Designing a minibinder for the outer-membrane lipoprotein carrier protein of Shewanella pealeana

Target carrier protein: GGQDDLKVKLMEINTLKANFNQTVTDINQKVIQTGEGVFALSHPNQFYWHLTAPDESLIVADGTDVWIYNPFAEEVSVMDINQAINASPIALLVHSDDATWSQYDVVNNGDCFDISPRDKDSGVSEVEVCFNQQQLTKMVLKDQQGNTSDFTLTNQTPIAENDKDLFKFIVPDDVDIDDQRLKSQN

Starting 89-residue binder: DDDDEADRGLSFLFFILFLIVLQELMQRMRRADDDDEDDAEEELEEEFEPFAPFFIPESARDFFLRLFRHIMRQVKRARRRRRRRRRRR

Backbone model:
Amino acid sequence: GGQDDLKVKLMEINTLKANFNQTVTDINQKVIQTGEGVFALSHPNQFYWHLTAPDESLIVADGTDVWIYNPFAEEVSVMDINQAINASPIALLVHSDDATWSQYDVVNNGDCFDISPRDKDSGVSEVEVCFNQQQLTKMVLKDQQGNTSDFTLTNQTPIAENDKDLFKFIVPDDVDIDDQRLKSQN
Amino acid sequence: DDDDEADRGLSFLFFILFLIVLQELMQRMRRADDDDEDDAEEELEEEFEPFAPFFIPESARDFFLRLFRHIMRQVKRARRRRRRRRRRR
Repeated sequence: GGQDDLKVKLMEINTLKANFNQTVTDINQKVIQTGEGVFALSHPNQFYWHLTAPDESLIVADGTDVWIYNPFAEEVSVMDINQAINASPIALLVHSDDATWSQYDVVNNGDCFDISPRDKDSGVSEVEVCFNQQQLTKMVLKDQQGNTSDFTLTNQTPIAENDKDLFKFIVPDDVDIDDQRLKSQN
Repeated sequence: DDDDEADRGLSFLFFILFLIVLQELMQRMRRADDDDEDDAEEELEEEFEPFAPFFIPESARDFFLRLFRHIMRQVKRARRRRRRRRRRR
């Protein structure tokens, strides 16, 4: 069925880099938020999320630590990935096992899949995921308030050798560091 | 083996959905009224928590709540710095 077809498409993705454009509309179809940037992931525990407009924000998981940088804050925060889950990779926080998939109804809709959570108390009422052949091109999320978040991907590629530096965070000059890895007493 | 467990341990879709929600809530916090800052942070946390049972295993939920809170705190500090700069003018 739809769930099995979607699983097959998603299992082929171990790395991905893409540009994204986000548009959020309310129930009256008024645009209330926009965003654009670049994201990348490399299984199992590396990711890069760089919102470049309207306000810059950067989150990088380098495989050991998660770095959070908002340039306007002049501050970098860092957390140890393994701190909360006792050496488990961050990749275990997002998974596709049968127990997780059983929480959703998945229906084929042309080049897209419509995903609805079975629990109506979820913050998400519906997700649509669209492909061009094997390539993810769009995700649409509807929340329970009627807002629709459209995430359109372009320039999708696997992670090439020259992309590996995306997952290496370099602390900028003149920032304060909030190092949560050093808090062993709390 | 390790490859099979890693493939099951990562759901590309749920990870992107988590980042989408996180980004939306972060931007809402950046735009909150100065007088409502603490109430906005609490409201956004209450909106974030319903996603955890469906995207995040129980063992990782506390980590993602801490990640969310650190991001909100960083945004809140940035807002306070901007208010101080405006008042100096």

The binder's helix 1 lies against a hydrophobic surface that includes target F39, W49 and M139. Helix 2 meets target Y104, and helix 3 runs past target I68 toward the acidic E75 and D178. All structures and binding outcomes here are computed predictions, not measurements. Mutations are always in the binder, and the partners a binder residue touches belong to the target.

1. Binder G9 has no steady partner, F54 packs against and backbone-bonds to target Y104, and Q74 hydrogen-bonds to I68, N70 and S77. Do G9V, F54N and Q74L favour binding or disfavour it? Result: They strongly disfavour predicted binding. No reliable bound arrangement emerges, perhaps because an aromatic anchor and a polar one vanish together.

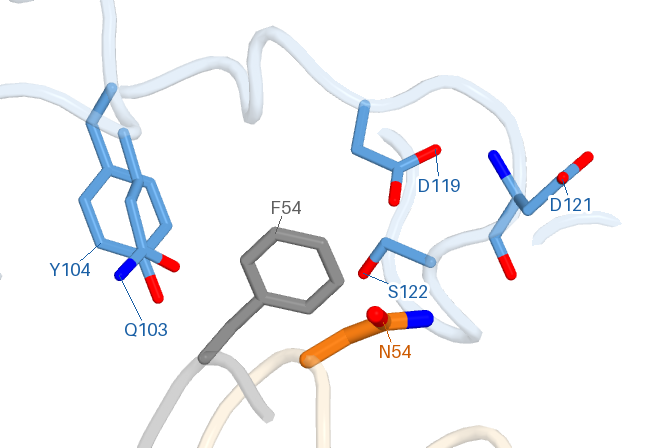
F54N laid onto the earlier pose near target Y104 and S122, with the old side chain gray, the new orange and target residues blue. Only one of the repeated predictions is pictured each time, with dashes for its possible hydrogen bonds; a bond that most other predictions lack is treated as absent in the text.

2. Binder loop residue I56 grazes target L93, while R77 in helix 3 forms salt bridges with E75 and D178. Would I56M and R77K leave binding unaffected? Result: No, predicted binding rises, making this the best design so far. M56 still only grazes L93, K77 keeps the E75 bridge, and helix 1 gains contacts with target I90, V94 and W101. The local contacts do not explain the gain.

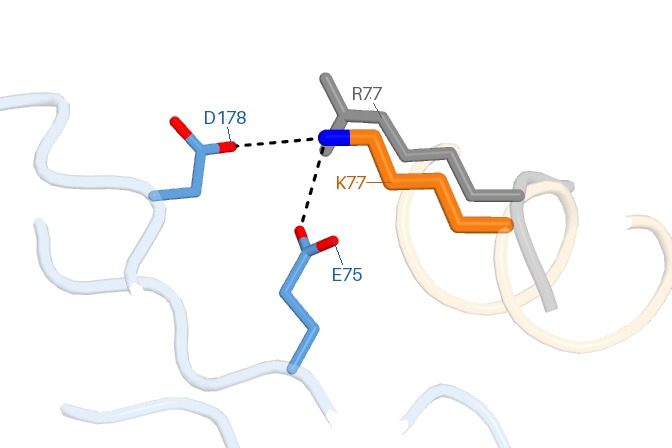
R77K beside target E75 and D178.

3. In helix 1, R8 touches target H43 and R30 touches D55; binder F54 nestles among Y104, P117, V124 and V127. Should R8A, R30L and F54V be avoided? Result: As a set, yes; modelled binding drops sharply. A8 and L30 keep their partners, but V54 packs only against S122, suggesting that valine is too small for this pocket.

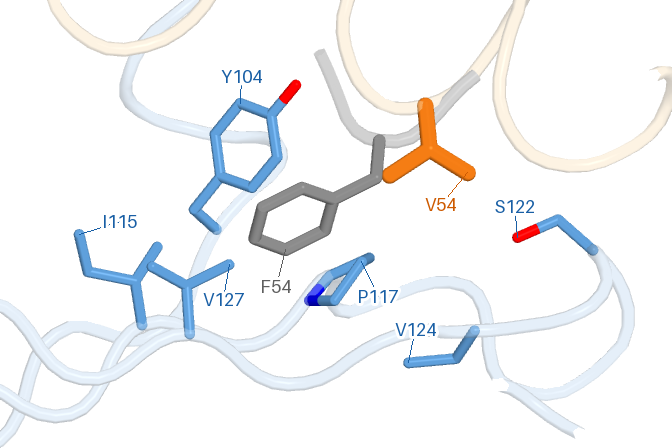
F54V among target Y104, P117, S122 and V124.

4. In helix 3, A78 rests against target F72 and A73, and R81 hydrogen-bonds to the A73 backbone. If built, would the A78Q, R81K candidate beat the best design so far? Result: Probably not; they are predicted to be even, so neither mutation is kept. Q78 bonds to D55 and N70, while K81 gains a bridge to E74 as binder R85 loses one, possibly an even trade.

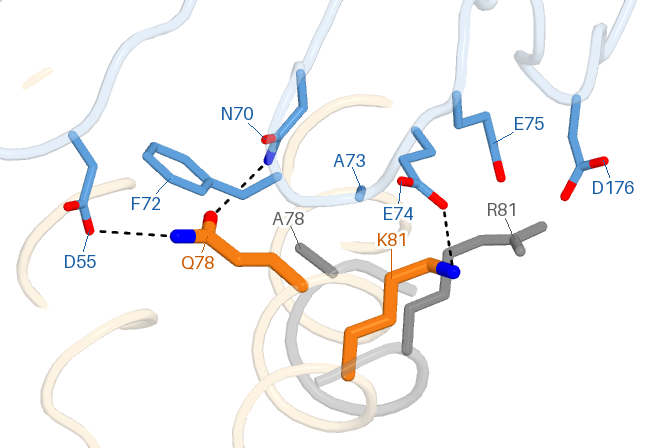
R81K and A78Q near target D55, N70, A73 and E74.

5. In helix 1, L13 sits among target L10, V129, L136 and M139, while M26 brushes L51 and S57. Are L13F and M26R predicted to strengthen or weaken binding? Result: To weaken it greatly. F13 exchanges L136 for I115, R26 stays peripheral, and the start of the helix loses contacts. The bulkier ring may unseat it.

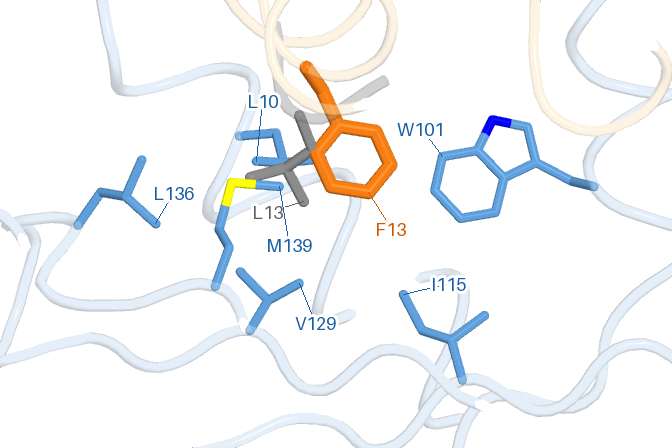
L13F among target L10, I115, V129 and M139.

6. Binder I16 contacts target F39, L41, M139 and F151, and K77 pairs with E75. Do I16F and K77D damage the interface? Result: Yes, predicted binding suffers. F16 trades L41 for W49, and D77 has no lasting partner, plausibly because acidic E75 repels it.

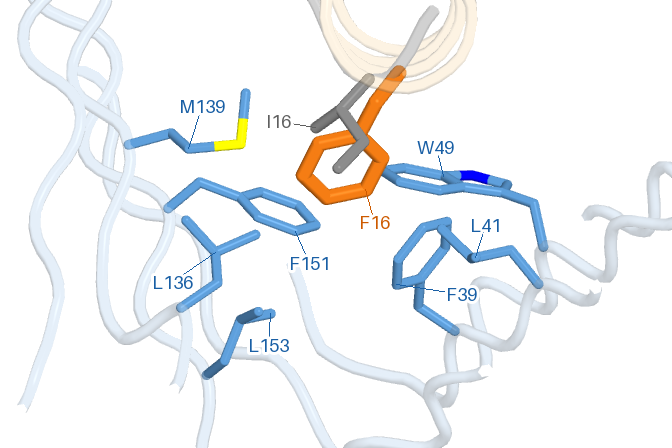
I16F among target F39, L41, W49 and F151.

7. Q27 in helix 1 touches target Q33 and P54, while R82 in helix 3 skims F72. Do Q27N and R82Q favour binding or disfavour it? Result: Neither, the prediction suggests, and they are not kept. The shorter N27 retains only Q33 and Q82 sits free, so the lost contacts seem minor.

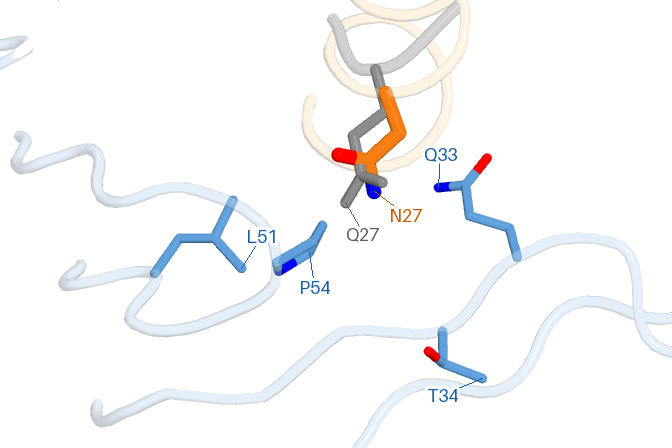
Q27N beside target Q33 and P54.

8. Binder R30 lies against target D55, and R81 bonds to the A73 backbone. Is it true that R30L and R81K would leave binding unaffected? Result: No, computed binding drops. L30 adds F72 and K81 bridges to E74, but binder S11 and F12 lose contacts. Since R81K is tolerated in candidate 4, suspicion falls on removing the positive charge beside D55.

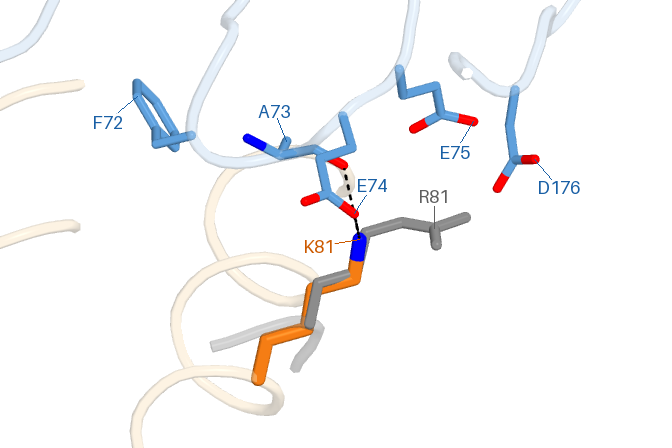
R81K near target A73 and E74.

9. Binder F14 touches target L93, V94 and Y104, next to the pocket holding F54. Should F14W with F54R be avoided? Result: Yes, expected binding falls. W14 retains only Y104, and R54 merely brushes D119 and D121. A charged side chain probably cannot replace the ring in its hydrophobic pocket.

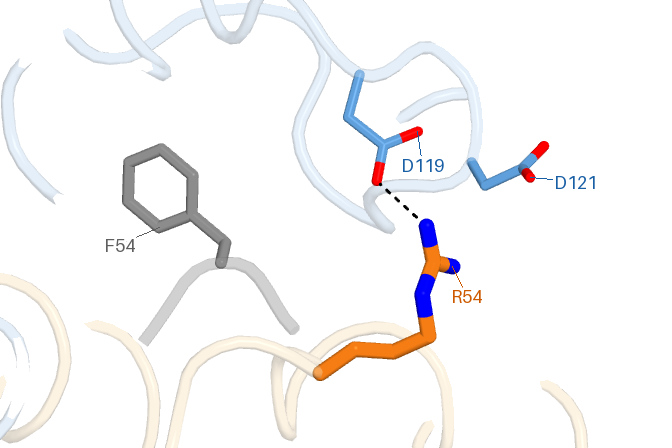
F54R near target D119 and D121, with the old binder laid onto the new pose.

10. Binder F12 contacts target I13, N14, L41, H43 and I90; M26 grazes L51 and S57; H70 meets M79 and Q180. Would a candidate with F12W, M26R and H70I outbind the best design so far? Result: Most likely, by prediction, and it takes over that role. W12 reaches L10 and L136, R26 bonds to the D55 and E56 backbones, and I70 adds I68 and S77. Fuller hydrophobic packing and new hydrogen bonds may both help, though no mutation is isolated.

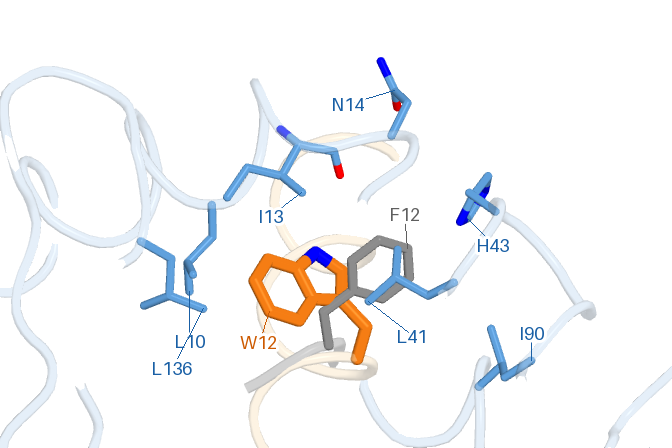
F12W among target L10, I13, L41 and L136.

11. Binder D3 has no steady partner, F55 touches target L141, and R73 bridges to E75 and D178 and bonds to S77. Are D3P, F55R and R73K predicted to strengthen or weaken binding? Result: Neither; it stays about the same, and they are set aside. R55 leaves L141, but K73 keeps both bridges, suggesting that charge is what matters at 73.

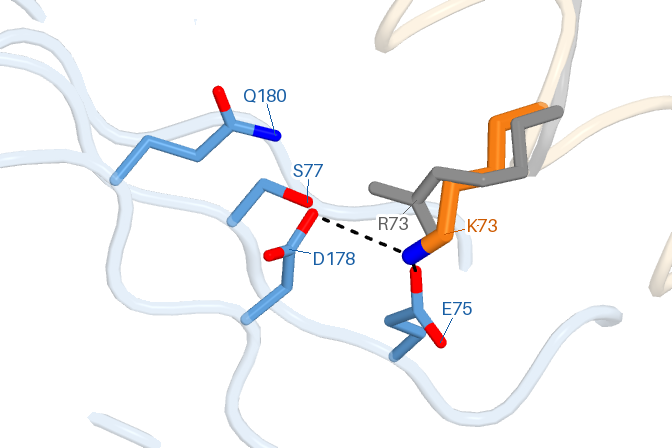
R73K near target E75, S77 and D178.

12. Binder L13 contacts target L10, V129 and M139; I70 touches I68, S77, M79 and Q180; K77 bridges to E75 and D176. Do L13I, I70L and K77E harm the interface? Result: Yes, modelled binding declines. I13 keeps its partners, but L70 loses I68 and E77 loses both bridges. Charge reversal beside an acidic patch is a likely contributor.

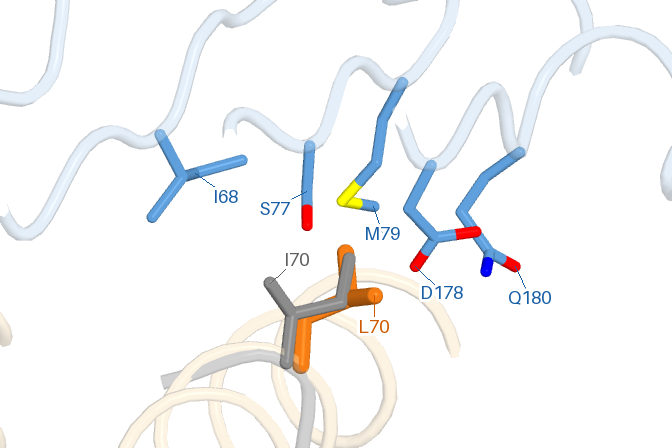
I70L among target I68, S77, M79 and Q180.

13. In helix 1, G9 skims target L10, L19 lies against F47 and W49, and Q23 bonds to Q22. Do G9S, L19I and Q23E favour binding or disfavour it? Result: Neither, it seems; predicted binding is level and none is kept. S9 meets target L10 and M11, and I19 holds both aromatics, perhaps offsetting the bond that E23 loses.

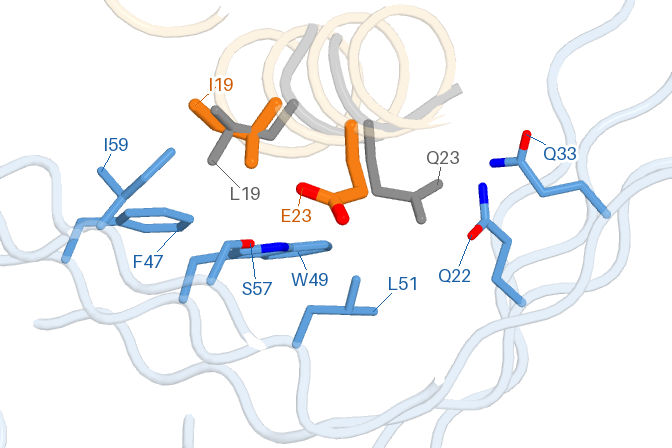
Q23E and L19I near target Q22, F47 and W49.

14. Binder E5 grazes target M11, R73 pairs with E75 and D178, and Q74 bonds to S77 and the I68 backbone. Would E5T, R73P and Q74M leave binding unaffected? Result: No, predicted binding falls steeply. T5 changes little, P73 loses both bridges, and M74 packs widely without hydrogen bonds. Proline may also distort helix 3.

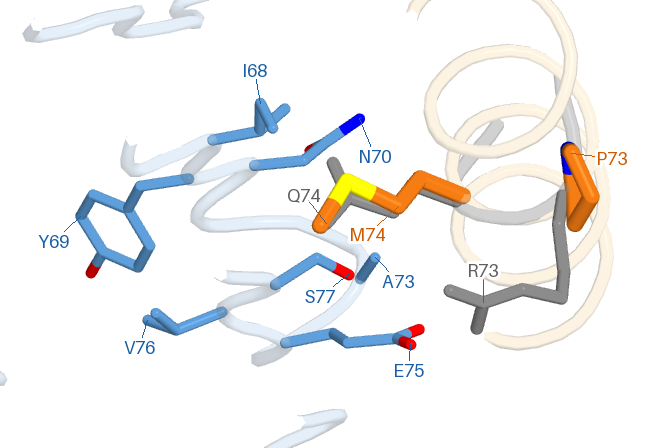
Q74M and R73P near target I68, N70, E75 and S77.

15. Binder L13 sits against target L10, V129 and M139, I20 touches F151, and F64 in helix 3 brushes L92. Should L13I, I20M and F64K be avoided? Result: Together, yes; computed binding drops sharply. The binder shifts, M20 moves to L141, and I13 and K64 lack steady partners. F64 might support the binder's own fold, but the contacts cannot settle the cause.

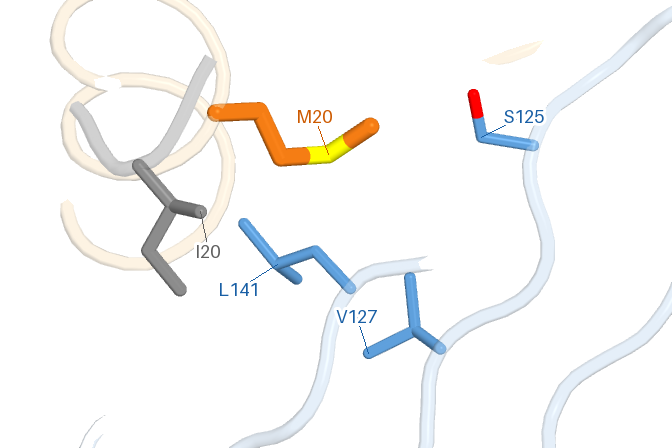
I20M near target V127 and L141, with the old binder laid onto the new pose.

16. Binder R30 forms a salt bridge with target D55, while M56 has no steady partner. If built, would the R30L, M56R candidate beat the best design so far? Result: Probably not; it is predicted to fall short. L30 loses the bridge and R56 only skims residues including D97 and T100. Losing the charge at 30 may again contribute.

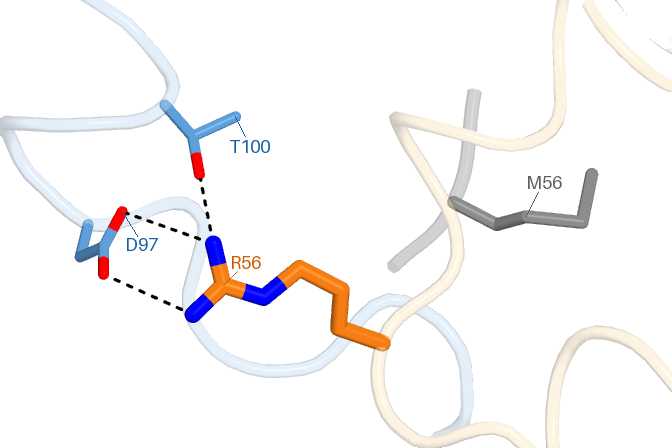
M56R near target D97 and T100, with the old binder laid onto the new pose.

17. Binder I16 contacts target F39, F47 and M139, R28 grazes Q33, and F54 fills the Y104 pocket. Are I16L, R28Q and F54V predicted to strengthen or weaken binding? Result: To weaken it. L16 swaps F47 for W49 and Q28 changes little. V54 keeps its backbone bond but loses P117, V124 and V127, again suggesting an underfilled pocket.

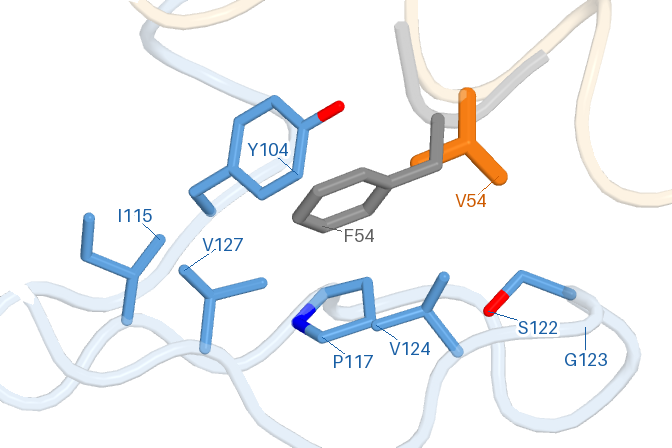
F54V among target Y104, P117, V124 and V127.

18. Binder L10 touches target L93 and W101, Q74 bonds to I68 and S77, and A78 meets F72 and A73. Do L10Y, Q74W and A78I damage the interface? Result: Yes, predicted binding suffers badly. The binder shifts: Y10 loses W101, I78 loses A73, and W74 packs without the former hydrogen bonds. The added bulk probably crowds the site.

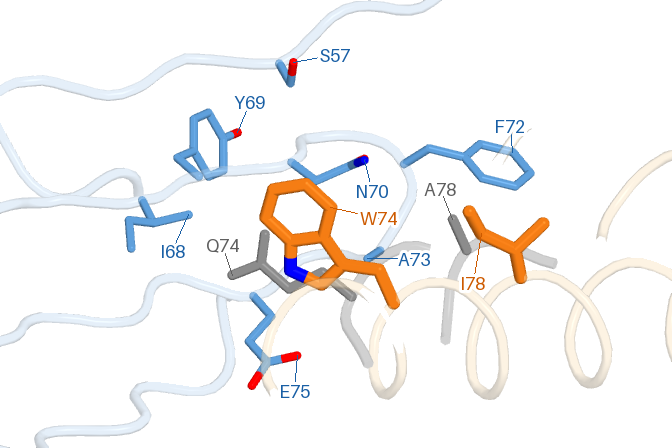
Q74W and A78I near target I68, N70, F72 and A73.

Candidate 10 is the best overall. It carries F12W, M26R, I56M, H70I and R77K, and is predicted to bind far better than the start, with a confidently modelled interface.

Final binder: DDDDEADRGLSWLFFILFLIVLQELRQRMRRADDDDEDDAEEELEEEFEPFAPFFMPESARDFFLRLFRIIMRQVKKARRRRRRRRRRR

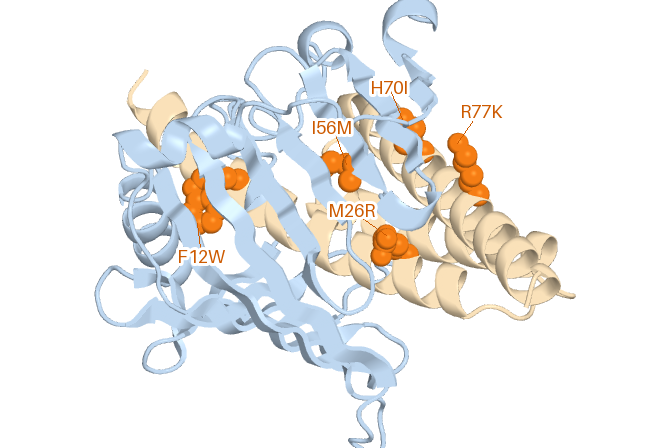
The final complex, with the target pale blue, the binder pale orange and the side chains that differ from the start as orange spheres.

Because mutations come in groups, preferences at single positions are inferences. The predictions favour a hydrophobic face on binder helix 1, with tryptophan at 12, leucine at 13 and isoleucine at 16 and 20, followed by arginines at 26 and 30 near target D55. In helix 2 they favour phenylalanine at 54 for the pocket beside target Y104. Helix 3 does best with isoleucine at 70, hydrogen-bonding glutamine at 74, and positive charges at 73 and 77 facing target E75, D176 and D178. The predictions argue against small or polar residues at 54, leucine at 30, proline at 73, hydrophobic replacements at 74 and acids at 77.